# Fitting a nanobody to a DUF1797 protein

A phenylalanine in a loop of the target is the landmark of this site, with four side chains of the starting nanobody gathered around it. The target is a DUF1797 family protein from Lactobacillaceae, or possibly one domain of it.

Target sequence: MSEETGTLLESIIRRLRAMQFDHRSEEQTRYFEQFGVEVCKVTLNQTTGEWTVQDARTAPAFCYDNMDMVAVAVYDALTEFKAVF

Starting nanobody: EVQLVESGGGLVQPGGSLRLSCAASGRTSGIDEMAWYRQAPGKGRELVAGIIIAGVTAYADSVKGRFTISRDNAKNTLYLQMNSLRPEDTAVYYCAALEWSPDVDPRGRDIGIFYWGQGTLVTVSS

That landmark, target Phe35, follows a strand containing Arg30 to Gln34, and a target helix adds Leu8, Ser11 and Arg15 to the site. All three of the nanobody's binding loops, CDR1 to CDR3, make contact.

The structures and outcomes here come from a structural model, so they are plausible but untested predictions. Numbering is sequential along each chain, not by an antibody scheme. Every swap is in the binder, and each mutant is made from, and compared with, the best design so far.

## Mutant 1

Problem: Serine 29 to asparagine is paired with glycine 50 to leucine. Ser29 shares a backbone hydrogen bond with target Gly6, and Gly50 grazes target Phe35. What do larger side chains do here?

Solution: The mutant scores far below the starting design, and the model cannot place it reliably. Leucine may crowd target Phe35, though either swap could be responsible.

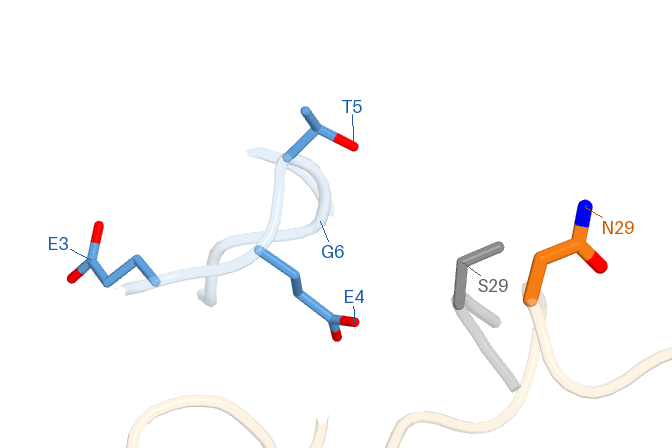
Serine 29 to asparagine near target Glu3 to Gly6, with the old side chain gray, the new one orange and target residues blue. Dashes in these pictures mark polar contacts in a single prediction; the discussion ignores those that don't recur across predictions.

## Mutant 2

Problem: The swaps are alanine 35 to isoleucine and proline 102 to threonine. Ala35 in CDR1 has no stable contact, while Pro102 in CDR3 brushes target Ala18. How does the mutant fare?

Solution: It is expected to be a much stronger binder and becomes the best design so far. Thr102 rests against target Arg14 and Ala18, and its backbone hydrogen-bonds to target Arg30. The backbones of binder Ser101 and Gly108 gain bonds to target Arg30 and Tyr31, respectively. Removing proline may let CDR3 settle against the target, although Ile35, just reaching target Phe35, could also contribute.

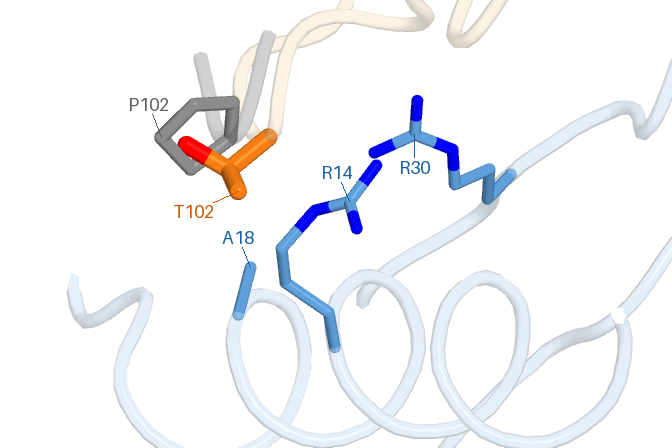
Proline 102 to threonine beside target Arg14, Ala18 and Arg30.

## Mutant 3

Problem: In CDR2, Ile53 lies against target Thr7 and Leu8, and Ala58 against target Phe35 and Phe85. What follows from changing isoleucine 53 to threonine and alanine 58 to glycine?

Solution: The pair is predicted to impair binding. Both smaller residues only skim their partners, suggesting that lost nonpolar packing outweighs the contacts gained elsewhere.

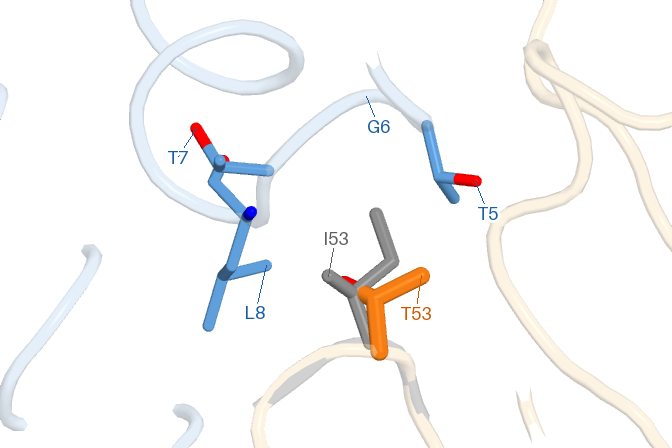
Isoleucine 53 to threonine beside target Thr7 and Leu8.

## Mutant 4

Problem: Glutamate 33 to alanine comes with aspartate 103 to glutamate. Binder Glu33 presses on target Gln34 and Phe35 and hydrogen-bonds to the latter's backbone. Asp103 lightly touches target Arg30. What is the effect?

Solution: The mutant underperforms badly in silico, with no dependable binding pose. Alanine cannot make glutamate's side-chain hydrogen bond, a plausible but unisolated cause.

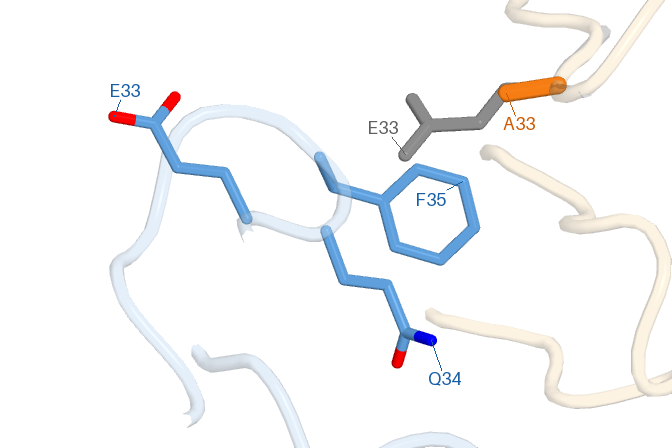
Glutamate 33 to alanine, overlaid on the earlier pose, near target Gln34 and Phe35.

## Mutant 5

Problem: The backbone of Ser101 bonds to target Arg30. Asp110 forms salt bridges with target Arg15 and Arg30 and bonds to the target backbone at Tyr31 and Glu33. How do serine 101 to arginine and aspartate 110 to glutamate fare?

Solution: They are predicted to be very harmful, and no clear pose emerges. Arginine may be repelled by the target's arginines, or the longer glutamate may misplace its charge.

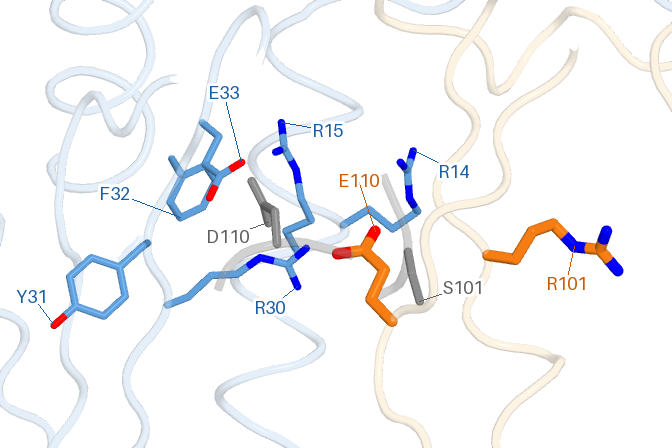
Aspartate 110 to glutamate and serine 101 to arginine, overlaid on the earlier pose, near target Arg15 and Arg30.

## Mutant 6

Problem: Ile51 grazes target Phe35, and Ile52 sits against target Gln34 and Phe35. What happens on changing isoleucine 51 to alanine and isoleucine 52 to leucine?

Solution: A much weaker binder is expected, and its placement is uncertain. CDR2 may need the bulk of Ile51 for support, or the particular branching of Ile52 for fit.

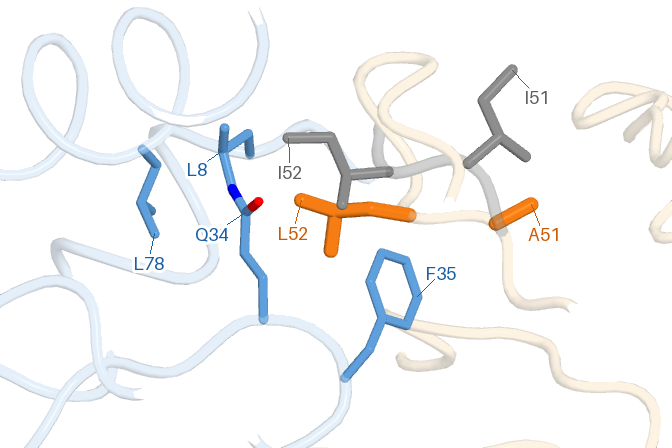
Isoleucine 51 to alanine and isoleucine 52 to leucine near target Gln34 and Phe35.

## Mutant 7

Problem: Tyrosine 59 to methionine accompanies valine 104 to alanine. Tyr59 just reaches target Phe85, while Val104 leans on target Arg30. Where does the mutant land?

Solution: It scores far below the best design so far. The Ala104 backbone bonds to target Arg24, but target Arg30 loses the valine's packing, its salt bridge with binder Asp110 and its bond to binder Ser101. Valine may help position CDR3, though the methionine could also matter.

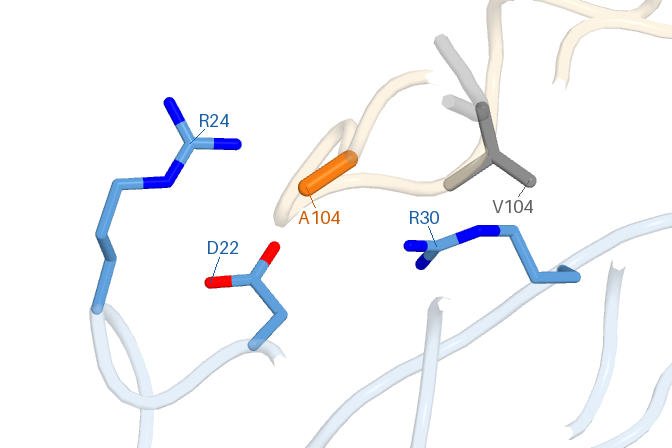
Valine 104 to alanine near target Asp22, Arg24 and Arg30, with the old binder overlaid on the new pose.

## Mutant 8

Problem: Thr28 has no lasting contact, while Asp110 pairs with target Arg15 and Arg30. What do threonine 28 to isoleucine and aspartate 110 to tyrosine bring?

Solution: The mutant far outperforms the best design so far in silico, and both swaps are carried forward. Tyr110 nestles against target Arg15, Arg30, Tyr31 and Phe32 and hydrogen-bonds to the Arg15 backbone. Ile28 meets target Glu3 and Thr5, its backbone bonding to Glu3. Broader packing seems to more than repay the lost salt bridges, but the credit cannot be divided.

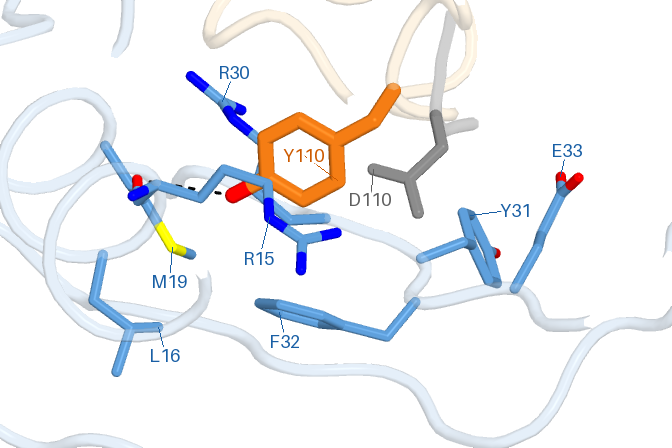
Aspartate 110 to tyrosine among target Arg15, Arg30, Tyr31 and Phe32.

## Mutant 9

Problem: Tyr59 brushes target Phe85, and Tyr110 spans the target's helix and strand. What results from tyrosine 59 to methionine with tyrosine 110 to leucine?

Solution: Binding is predicted to be greatly impaired. Leu110 retains packing only with target Arg15 and Phe32 and makes no hydrogen bond. That may explain the drop, but Met59 has now appeared in two poor mutants.

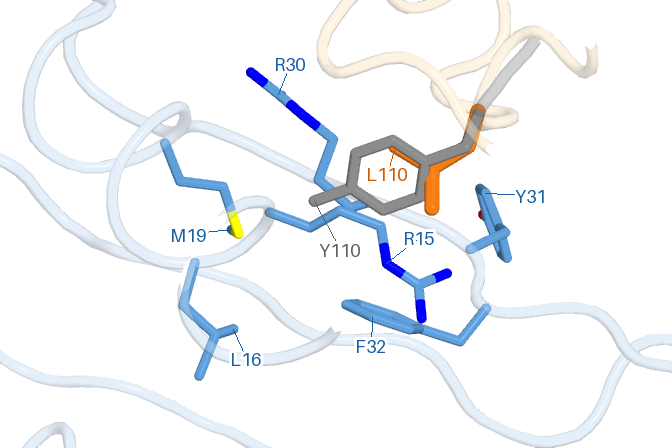
Tyrosine 110 to leucine beside target Arg15 and Phe32.

## Mutant 10

Problem: Isoleucine 52 to asparagine joins tyrosine 110 to aspartate. Ile52 covers target Gln34 and Phe35, and Tyr110 lies between target Arg15 and the strand. How do these small polar replacements compare?

Solution: They underperform by a wide margin in silico. Asn52 hydrogen-bonds to target Gln34, and Asp110 recovers a salt bridge with target Arg15. These links apparently cannot replace the packing lost at both positions.

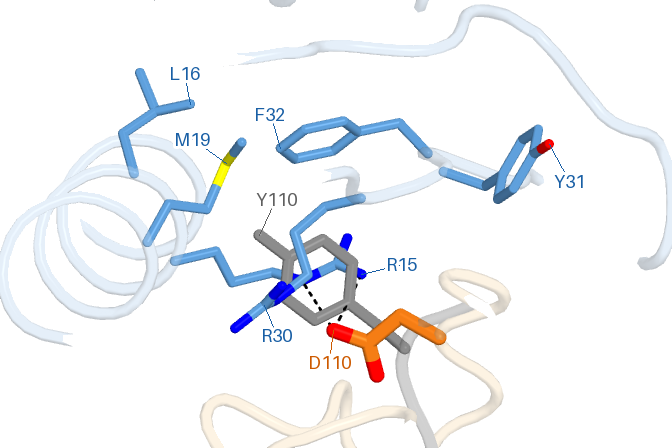
Tyrosine 110 to aspartate beside target Arg15 and Arg30.

## Mutant 11

Problem: Arg27 skims target Glu3, and Gly50 skims target Phe35. What comes of arginine 27 to glutamate plus glycine 50 to threonine?

Solution: The mutant is expected to be a weaker binder. Thr50 gains packing with target Phe35 and Phe85, while binder Glu33 loses its packing with target Gln34. Added bulk may disturb the fit, or target Glu3 may repel the new glutamate.

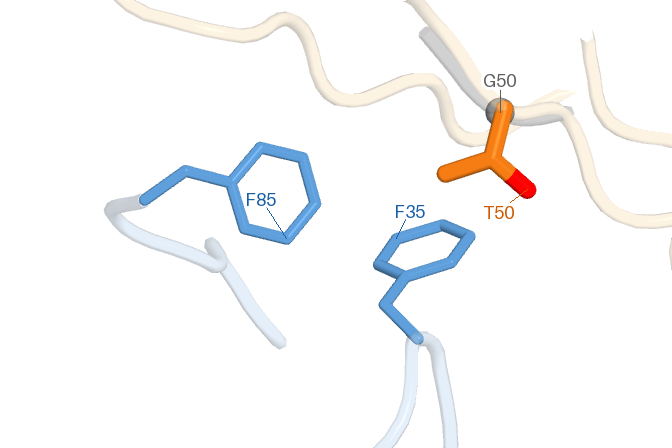
Glycine 50 to threonine beside target Phe35 and Phe85.

## Mutant 12

Problem: Ile53 rests on target Thr7 and Leu8, and Gly108 shares a backbone hydrogen bond with target Tyr31. How does the design respond to isoleucine 53 to tyrosine and glycine 108 to lysine?

Solution: The swaps are predicted to be very harmful, leaving no trustworthy pose. The ring may be too large, or CDR3 may need glycine's backbone freedom.

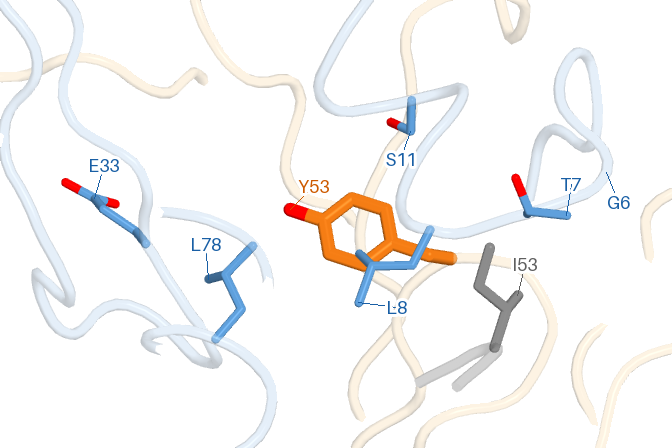
Isoleucine 53 to tyrosine near target Thr7, Leu8 and Ser11.

## Mutant 13

Problem: Glycine 50 to leucine is combined with threonine 102 to tyrosine. Gly50 borders target Phe35, and Thr102 lies along target Arg14, Arg15 and Ala18. What does the extra bulk do?

Solution: The mutant scores far below the best design so far and cannot be placed with confidence. Either swap could cause crowding, though every mutant that enlarges position 50 has lost ground.

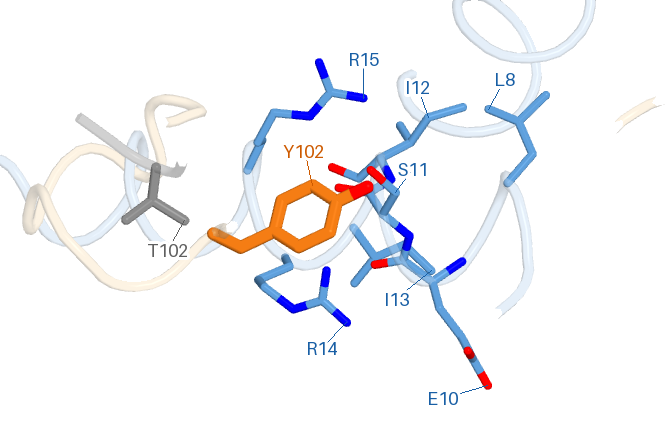
Threonine 102 to tyrosine, overlaid on the earlier pose, near target Ser11, Arg14 and Arg15.

## Mutant 14

Problem: Arg27 grazes target Glu3, while Ser29 now hydrogen-bonds to target Glu3 as well as Gly6. What do arginine 27 to tyrosine and serine 29 to asparagine do?

Solution: They are predicted to be harmless, scoring about the same, and are not kept. Tyr27 has no stable contact, and Asn29 retains only the backbone bond to target Gly6. This tolerance points to Leu50 as the trouble in mutant 1, although the background differs.

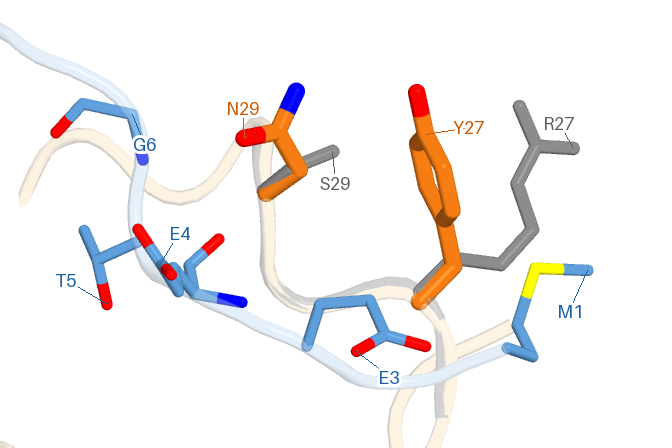
Arginine 27 to tyrosine and serine 29 to asparagine near target Glu3 and Gly6.

## Mutant 15

Problem: Binder Glu33 engages target Gln34 and Phe35, and Val104 leans on target Arg30. What is expected of glutamate 33 to methionine with valine 104 to aspartate?

Solution: Predicted binding is much weaker, with no reliable pose. Like alanine, methionine cannot supply glutamate's bond to the target backbone, but losing the valine may matter too.

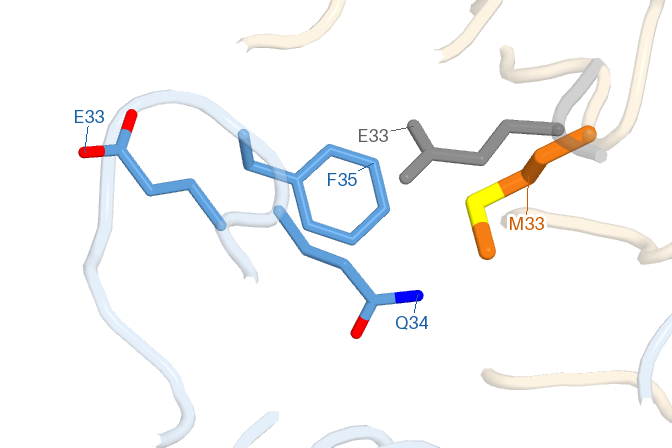
Glutamate 33 to methionine near target Gln34 and Phe35.

## Mutant 16

Problem: The swaps are aspartate 32 to tyrosine and glycine 108 to leucine. Asp32 hydrogen-bonds to target Ser11, and Gly108 to the backbone of target Tyr31. How does this mutant compare?

Solution: It underperforms heavily in silico. Tyr32 meets target Leu8 and Leu78 and bonds to Gln34, but Leu108 loses hold of the strand and binder Trp100 shifts its contacts. CDR3 is probably displaced, at a cost the new contacts do not cover.

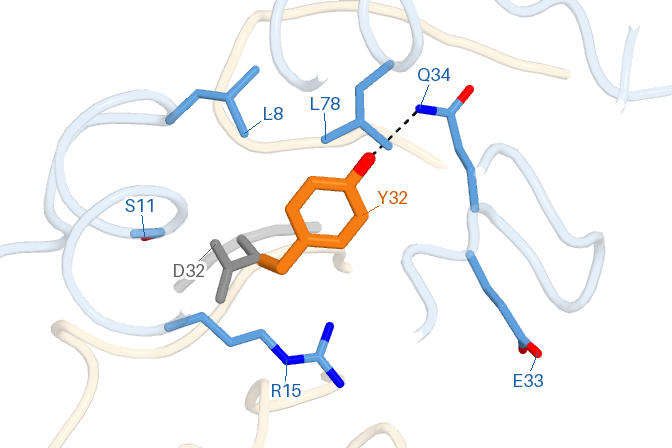
Aspartate 32 to tyrosine among target Leu8, Ser11, Gln34 and Leu78.

## Mutant 17

Problem: Binder Ile35 brushes target Phe35, and Tyr110 contacts target Arg15 and Arg30 to Phe32. What follows from isoleucine 35 to alanine and tyrosine 110 to proline?

Solution: The pair is predicted to impair binding. Ala35 has no steady partner, and Pro110 lies against target Tyr31 and Glu33. Losing tyrosine's link to the target helix is a likely contributor.

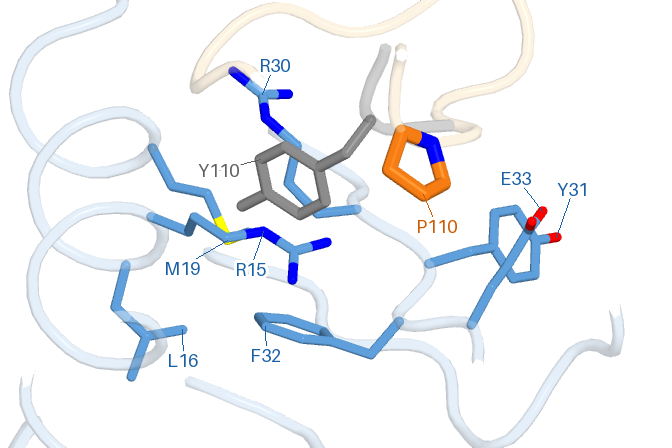
Tyrosine 110 to proline near target Arg15, Tyr31 and Glu33.

## What this target wants

The best design overall is mutant 8, which scores far above the start and has a confidently modelled interface. It carries threonine 28 to isoleucine, alanine 35 to isoleucine, proline 102 to threonine and aspartate 110 to tyrosine.

Final nanobody: EVQLVESGGGLVQPGGSLRLSCAASGRISGIDEMIWYRQAPGKGRELVAGIIIAGVTAYADSVKGRFTISRDNAKNTLYLQMNSLRPEDTAVYYCAALEWSTDVDPRGRYIGIFYWGQGTLVTVSS

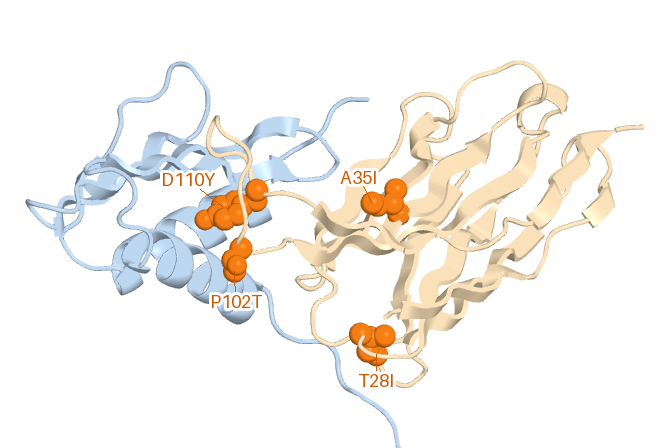
The final complex, with the target pale blue, the binder pale orange and side chains that differ from the start as orange spheres.

Because the swaps come in pairs, preferences at single positions are inferences. Between target Arg15 and Arg30, the predictions favor broad packing over simple charge pairing. That means a hydrogen-bonding aromatic at binder position 110, supported by compact Thr102, nonpolar Val104 and flexible Gly108.

Around target Phe35, they favor binder Glu33 as a hydrogen-bond acceptor, with nonpolar Ile52 and Ala58, a minimal Gly50 and possibly Ile35. Near the target's N-terminus, they favor hydrophobic binder residues at 28 and 53 and polar Asp32 facing target Ser11, while binder positions 27 and 29 appear more forgiving.

The predictions argue against enlarging the binder's glycines at 50 and 108, replacing its Glu33 or Tyr59, or trading its close packing for small polar side chains.